Substitutions in a minibinder against a Pyrococcus YkgJ family protein

The target was a YkgJ family cysteine cluster protein from Pyrococcus.

Target sequence: MERLLAKINLKTGELDVIDEDFRFKCIDNCGKCCIENDVPLRDEDIERIKELGYDEDYFVDFTKMVYRGSNFLGYTIKKRPFDDACVFLDPETKMCRIYENRPLACRIYPFKLVKHGDELEIYVRDVDCPGINHPEGVPV

Starting binder sequence: NKAEEEFLRHILSPDEFERFYREASERFRKITGKTPEDLTEEEERLLFALMLRLVVREYPPYIEQ

Co-folded model of the target and the binder:
Amino acid sequence: MERLLAKINLKTGELDVIDEDFRFKCIDNCGKCCIENDVPLRDEDIERIKELGYDEDYFVDFTKMVYRGSNFLGYTIKKRPFDDACVFLDPETKMCRIYENRPLACRIYPFKLVKHGDELEIYVRDVDCPGINHPEGVPV
Amino acid sequence: NKAEEEFLRHILSPDEFERFYREASERFRKITGKTPEDLTEEEERLLFALMLRLVVREYPPYIEQ
Repeated sequence: MERLLAKINLKTGELDVIDEDFRFKCIDNCGKCCIENDVPLRDEDIERIKELGYDEDYFVDFTKMVYRGSNFLGYTIKKRPFDDACVFLDPETKMCRIYENRPLACRIYPFKLVKHGDELEIYVRDVDCPGINHPEGVPV
Repeated sequence: NKAEEEFLRHILSPDEFERFYREASERFRKITGKTPEDLTEEEERLLFALMLRLVVREYPPYIEQ
């Protein structure tokens, strides 16, 4: 199950760490989320990636939309037919070719953010990400 | 605080971080008269709290209720 890591008070900035032992480090040659996730792209994500020199037709799947309830999150990033991986995942090195410019959904992964009034709760999802509890990782 | 700053740097692109940081810093300067270089640790925490509120307000589809 997903696990609560911390709470932040949005008025004061006070951090209440629930899981003091949690550590996270994204392993940039892993690639698991680039294969397993359907990543929605915001307009801002698309614009930023285009500024790197990519054409929309290269990385946007205009046939596949993502919603959460009534909220449109965006069109999905394209995946390659031969390995079903994100077009930006280097198939040899397993590194994201646009890591510093990843879409918001990729930046939040594997975390889940929940707002309750003036509190922001930070969860870690129950997913197969080797960065979760990585001994060289950073705490919340 | 490095924990809050590192979290924000994780979820925001560099351009988004700079944009929200600049907006929060300007609002904070109008209230306190201080630039980010002159803040106490508590004031810096409040600055990052303001940044978080701006991010949560702009990206509600990605923040669950």

All structures and binding effects described here were computed, and none was measured.

The first candidate changed binder Glu6 to Arg in helix 1, where the glutamate only grazed target Val138. With this substitution, predicted binding went up. Arg6 lay against target Val138 and hydrogen-bonded to the backbone of Pro139 and Val140. A long, positive hydrogen-bond donor probably suited these backbone oxygens better than an acid did. This variant became the working design.

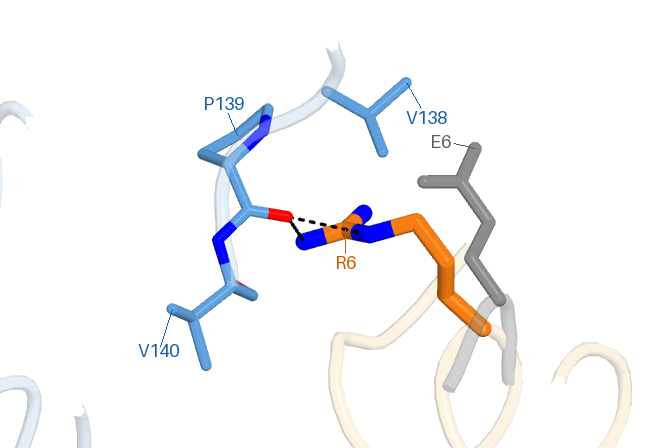
Binder Glu6 to Arg, with the old side chain gray, the new one orange and target Val138, Pro139 and Val140 blue. Only one of the repeated predictions is pictured each time, with dashes for its possible hydrogen bonds; the discussion ignores those that don't recur across predictions.

The next candidate combined Arg45 to Tyr in helix 3 with Glu64 to Arg and Gln65 to Leu in the binder's tail. Arg45 had contacted target Thr12 and Gly13, and Gln65 had brushed target residues 114 to 116. Glu64 had formed a salt bridge with target Lys112, rested against Arg68 and Val114, and paired its backbone with Leu113 and Lys115. By the model's reckoning, the variant was a far weaker binder than the working design. It could not be placed reliably; charge repulsion at position 64 was one possible cause.

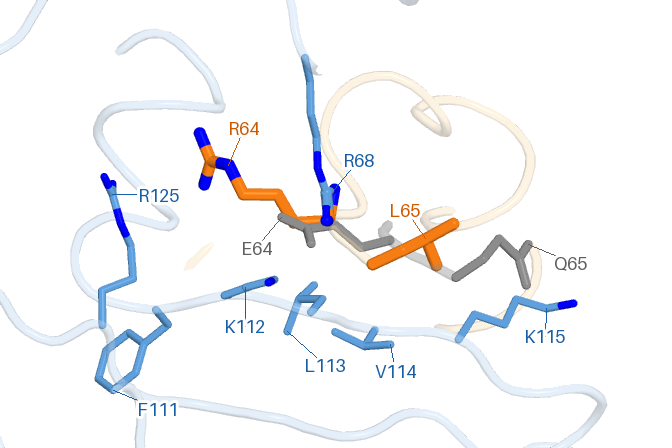
Glu64 to Arg and Gln65 to Leu near target Arg68, Lys112, Val114 and Lys115.

Leu12 to Gln, Ser13 to Tyr and Tyr62 to Gln altered the binder's first loop and tail. The Leu12 backbone had bonded to target Arg107, Ser13 had touched target Arg48, and Tyr62 had nestled among target Arg42, Leu104, Ala105 and Ile108. The working design was predicted to remain much the better binder. The variant's pose was uncertain, though removing an aromatic ring from a largely hydrophobic patch may have contributed.

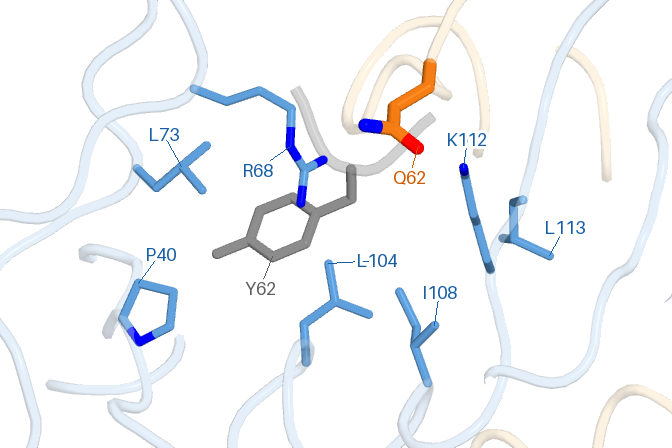
Tyr62 to Gln, overlaid on the working design's pose, near target Leu73, Leu104 and Ile108.

Leu52 to Ser replaced a helix 3 side chain that sat against target Ile8, Leu10 and Leu120. With this change, computed binding went down. Ser52 kept only a glancing contact with target Leu10, suggesting a cost from lost hydrophobic packing in this background. Elsewhere, binder Ala3 gained contact with target Leu15, and binder Pro61 lost contact with target Leu73.

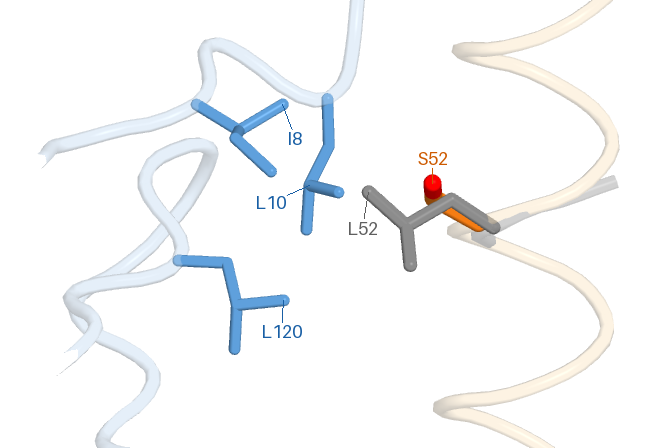
Leu52 to Ser beside target Ile8, Leu10 and Leu120.

Glu64 to Trp changed only the tail residue that paired with target Lys112. The model rated this variant a weaker binder than the working design. No dependable pose emerged, but the result suggested that the basic target surface preferred an acid to a bulky, neutral ring.

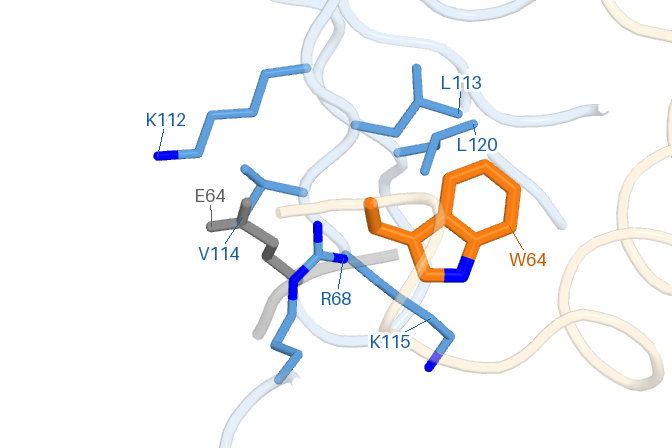
Glu64 to Trp, overlaid on the working design's pose, near target Arg68, Lys112 and Val114.

Pro61 to His altered a tail residue that touched target Leu73 and bonded through its backbone to target Arg68. In the prediction, the working design was roughly matched, and it was retained. His61 preserved both interactions and also reached target Asn71. The backbone bond apparently did not require proline.

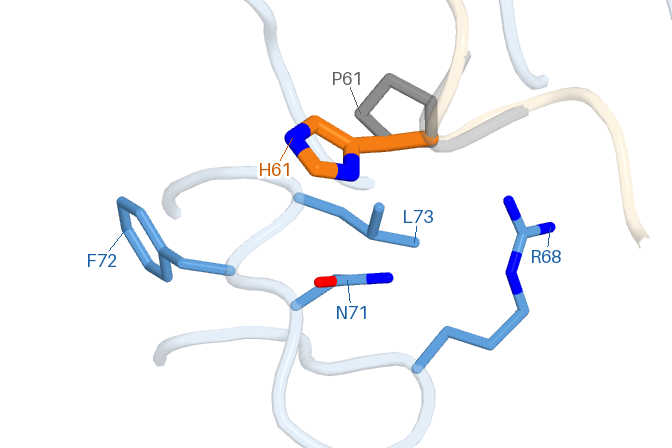
Pro61 to His beside target Arg68, Asn71 and Leu73.

Another candidate joined Leu12 to Val, Pro14 to Lys and Arg53 to His. The Leu12 backbone had bonded to target Arg107, while Pro14 in helix 2 had skimmed target Glu100 and Arg107. Arg53 in helix 3 had lain against target Leu10 and hydrogen-bonded to its backbone. With these substitutions, predicted binding fell. The pose was unresolved, so the shorter reach of histidine remained only a possible explanation.

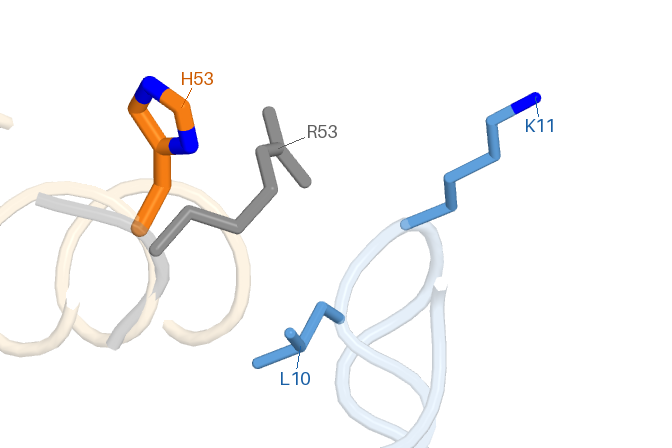
Arg53 to His near target Leu10 and Lys11.

Arg6 to Glu, Arg53 to Val and Pro61 to Glu came next. The original residues had engaged the target at its C-terminal end, at Leu10, and at Arg68 and Leu73, respectively. The variant was modelled as a weaker binder than the working design. Its contacts could not be assigned, but undoing the earlier gain at position 6 plausibly played a part.

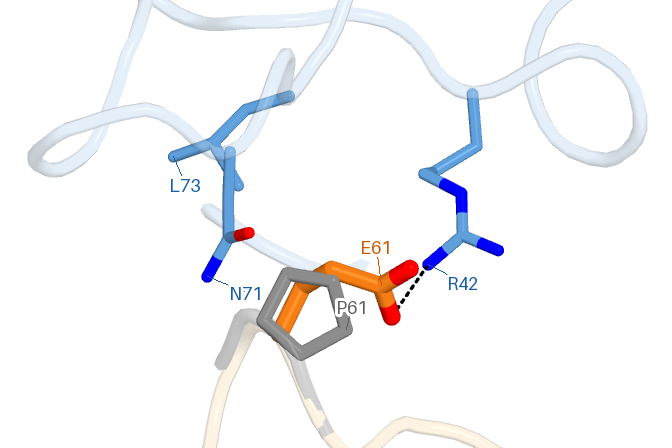
Pro61 to Glu near target Arg42, Asn71 and Leu73.

Ala3 to Met and Phe7 to His, both in helix 1, were combined with Arg53 to Trp. Ala3 had lightly touched target Leu15 and Val140, Phe7 had pressed against target Leu113 and Ile122, and Arg53 had held target Leu10. The working design was expected to bind far better. The variant had no trustworthy pose. A polar ring at position 7 or the loss of the Arg53 hydrogen bond could have been costly.

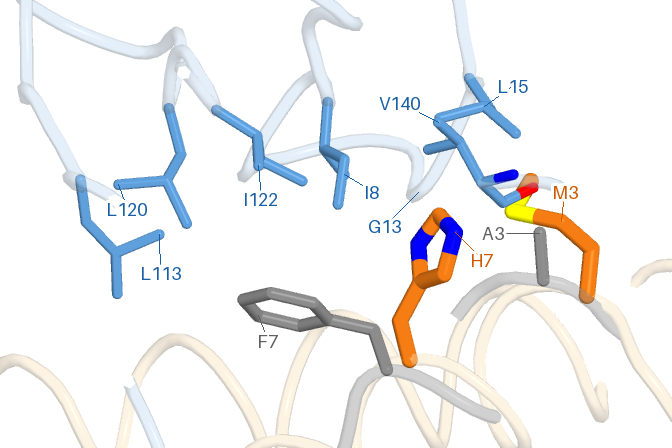
Phe7 to His and Ala3 to Met, overlaid on the working design's pose, near target Leu15, Leu113 and Ile122.

Ser13 to Leu changed the loop residue resting on target Arg48. With this substitution alone, predicted binding rose sharply. Leu13 contacted target Arg48, Asn101 and Arg107, probably by covering the nonpolar stretches of their side chains. Binder Asp15 also gained a salt bridge to target Arg48, while binder Glu4 and Arg6 gained packing against target Ile8 and Pro139, respectively. Leu13 joined Arg6 in the working design.

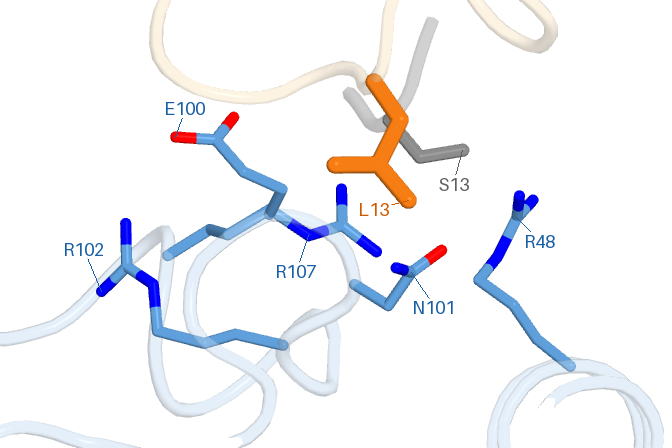
Ser13 to Leu beside target Arg48, Asn101 and Arg107.

Ile63 to Val shortened a tail side chain lying on target Leu113 and Lys115. By the model's reckoning, the variant was about as good a binder as the working design, which was kept. Val63 held those contacts and added target Val114, although binder Arg53 lost its bond to target Leu10 and binder Glu64 a salt bridge to target Arg125. Either branched hydrophobic residue seemed adequate.

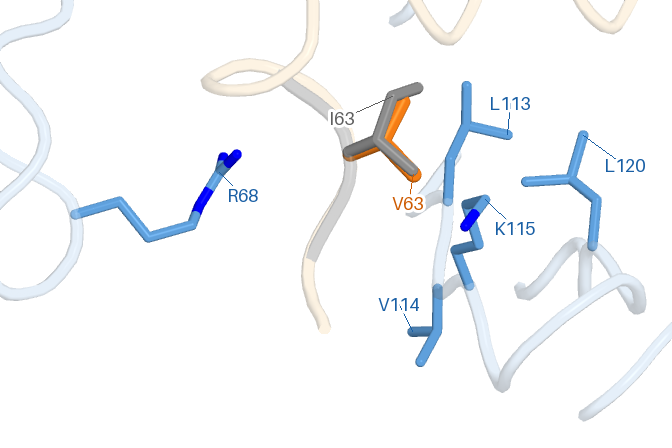
Ile63 to Val beside target Leu113, Val114 and Lys115.

Glu4 to Leu, Arg6 to Leu and Arg53 to Met were made together. Glu4 in helix 1 had touched target Ile8, and the arginines had bonded to the target backbone at Pro139, Val140 and Leu10. The working design was computed to be much the better binder. Leu6 made no lasting contact, and Leu4 and Met53 only grazed the target. Other contacts shifted, including loss of the bond from binder Pro61 to target Arg68. The inability of nonpolar side chains to replace the arginines' hydrogen bonds was a likely factor.

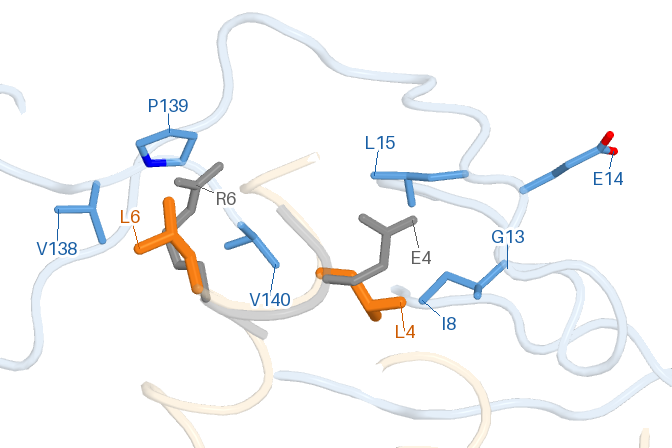
Arg6 to Leu and Glu4 to Leu near target Ile8, Leu15, Pro139 and Val140.

Met51 to Phe, Leu52 to Ser and Glu58 to Asp all lay in helix 3. Met51 had lacked a stable target contact, Leu52 had rested on target Ile8 and Leu10, and Glu58 had sat near the like-charged target Glu44. With these changes, predicted binding went up greatly, and all three were carried forward. Neither Phe51 nor Asp58 touched the target consistently, and Ser52 did so only faintly. Binder Phe48, Phe7 and Arg6 gained packing against target Ile8, Phe111 and Val140, respectively, while some other contacts with target Ile8 and Thr12 disappeared. Relief of repulsion or repacking may have helped, but the contacts did not establish the cause, and Ser52 alone had earlier been unfavorable.

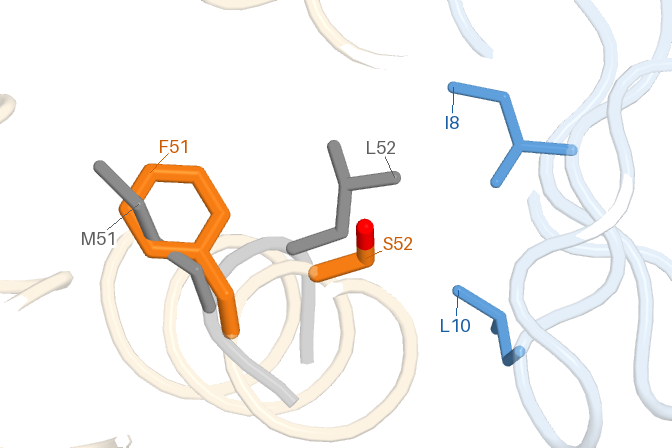
Leu52 to Ser and Met51 to Phe with target Ile8 and Leu10.

Glu16 to Asp in helix 2 accompanied Arg53 to Tyr and Glu64 to Gly. Glu16 had formed salt bridges with target Arg42, Arg48 and Arg107, Arg53 had bonded to target Leu10, and Glu64 had paired with target Arg68 and Lys112. The model judged the variant far weaker than the working design. Its placement was doubtful, but shortening one acid and removing another may have disrupted charge pairing.

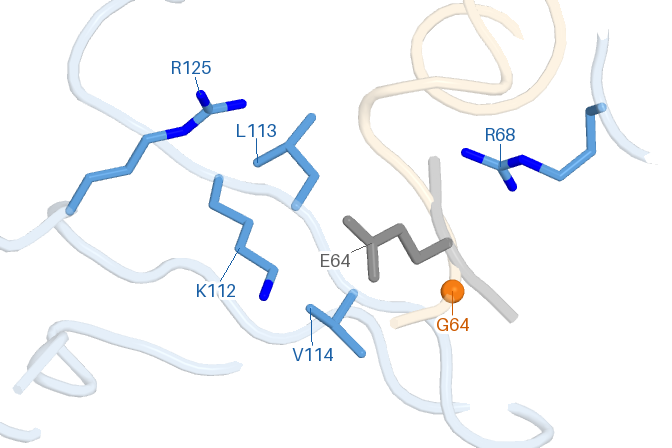
Glu64 to Gly near target Arg68, Lys112 and Arg125.

Ile11 to Glu, Phe48 to Gln and Glu64 to Ala followed. Ile11 in helix 1 had leaned on target Ile108 and bonded through its backbone to Arg107. Phe48 in helix 3 had covered target Ile8 and Gly13, and Glu64 had bridged target Arg68 and Lys112. The working design was predicted to remain far superior. No reliable pose was obtained, and lost hydrophobic packing could not be separated from lost salt bridges as a cause.

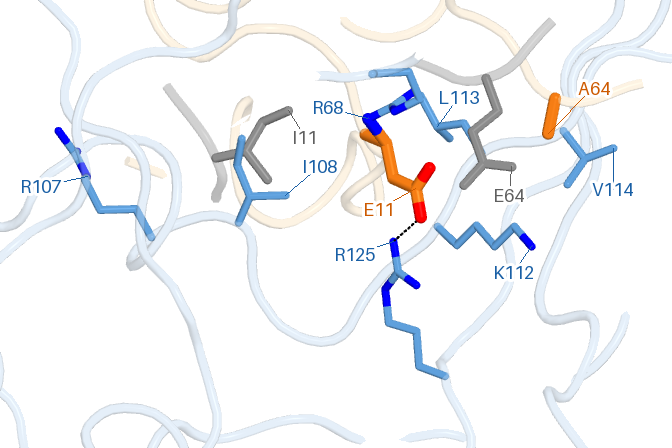
Glu64 to Ala and Ile11 to Glu near target Arg68, Arg107, Ile108 and Lys112.

Ala3 to Val, Ile11 to Trp and Ser52 to Trp each enlarged a binder side chain. Ala3 had brushed target Leu15, Ile11 had engaged target Arg107 and Ile108, and Ser52 had skimmed target Ile8 and Leu10. With these substitutions, computed binding dropped steeply. Each new residue gained contacts: Val3 with target Ala6, Leu15 and Val140, Trp11 with target Leu113, and Trp52 with target Ile8 and Leu120. However, binder Arg6, Phe7 and His10 lost packing against target Val140, Leu113 and Phe24, respectively, suggesting that the added bulk unseated helix 1.

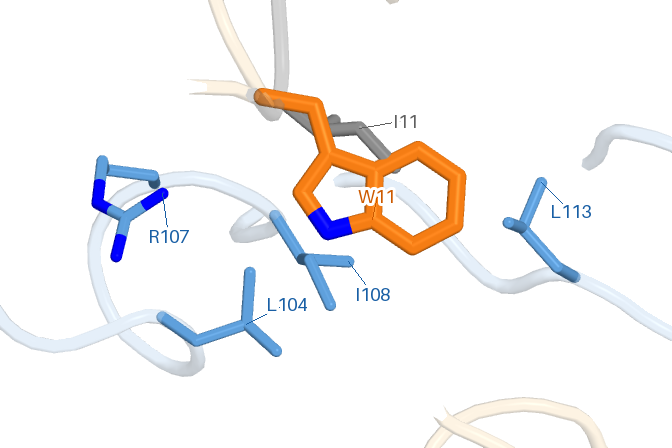
Ile11 to Trp beside target Arg107, Ile108 and Leu113.

The best design overall carried Glu6 to Arg, Ser13 to Leu, Met51 to Phe, Leu52 to Ser and Glu58 to Asp. Its interface was modelled with confidence, and it was predicted to bind far better than the starting binder.

Final binder sequence: NKAEERFLRHILLPDEFERFYREASERFRKITGKTPEDLTEEEERLLFALFSRLVVRDYPPYIEQ

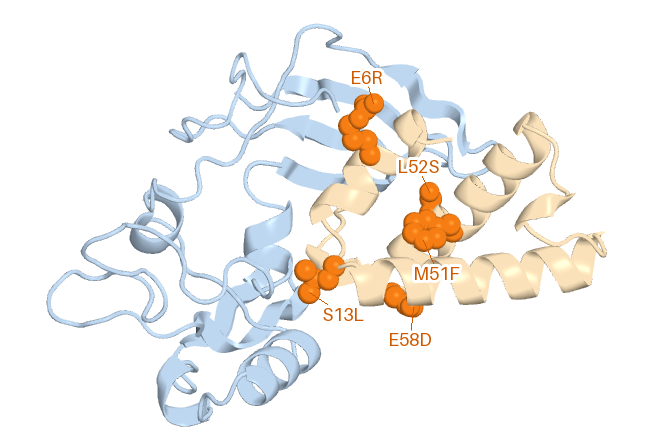
The final complex, with the target pale blue, the binder pale orange and the substituted side chains as orange spheres.

The predictions most directly favored arginine at binder position 6 for the target's C-terminal backbone, leucine at 13 against target Arg48 and Arg107, and glutamate at 64 beside target Arg68 and Lys112. The modelled interface also rested on packing by binder Phe7, His10, Ile11, Phe48, Val56 and Tyr62, acids at 15 and 16 facing target arginines, and the hydrogen bond from Arg53, although none was tested alone. Binder position 61 tolerated histidine and 63 valine, while Phe51, Ser52 and Asp58 were favored only as a set. The predictions disfavored removing the acid at 64, as well as combinations that made hydrophobic contact residues polar, replaced Arg6 or Arg53, or crowded positions 11 and 52 with tryptophan.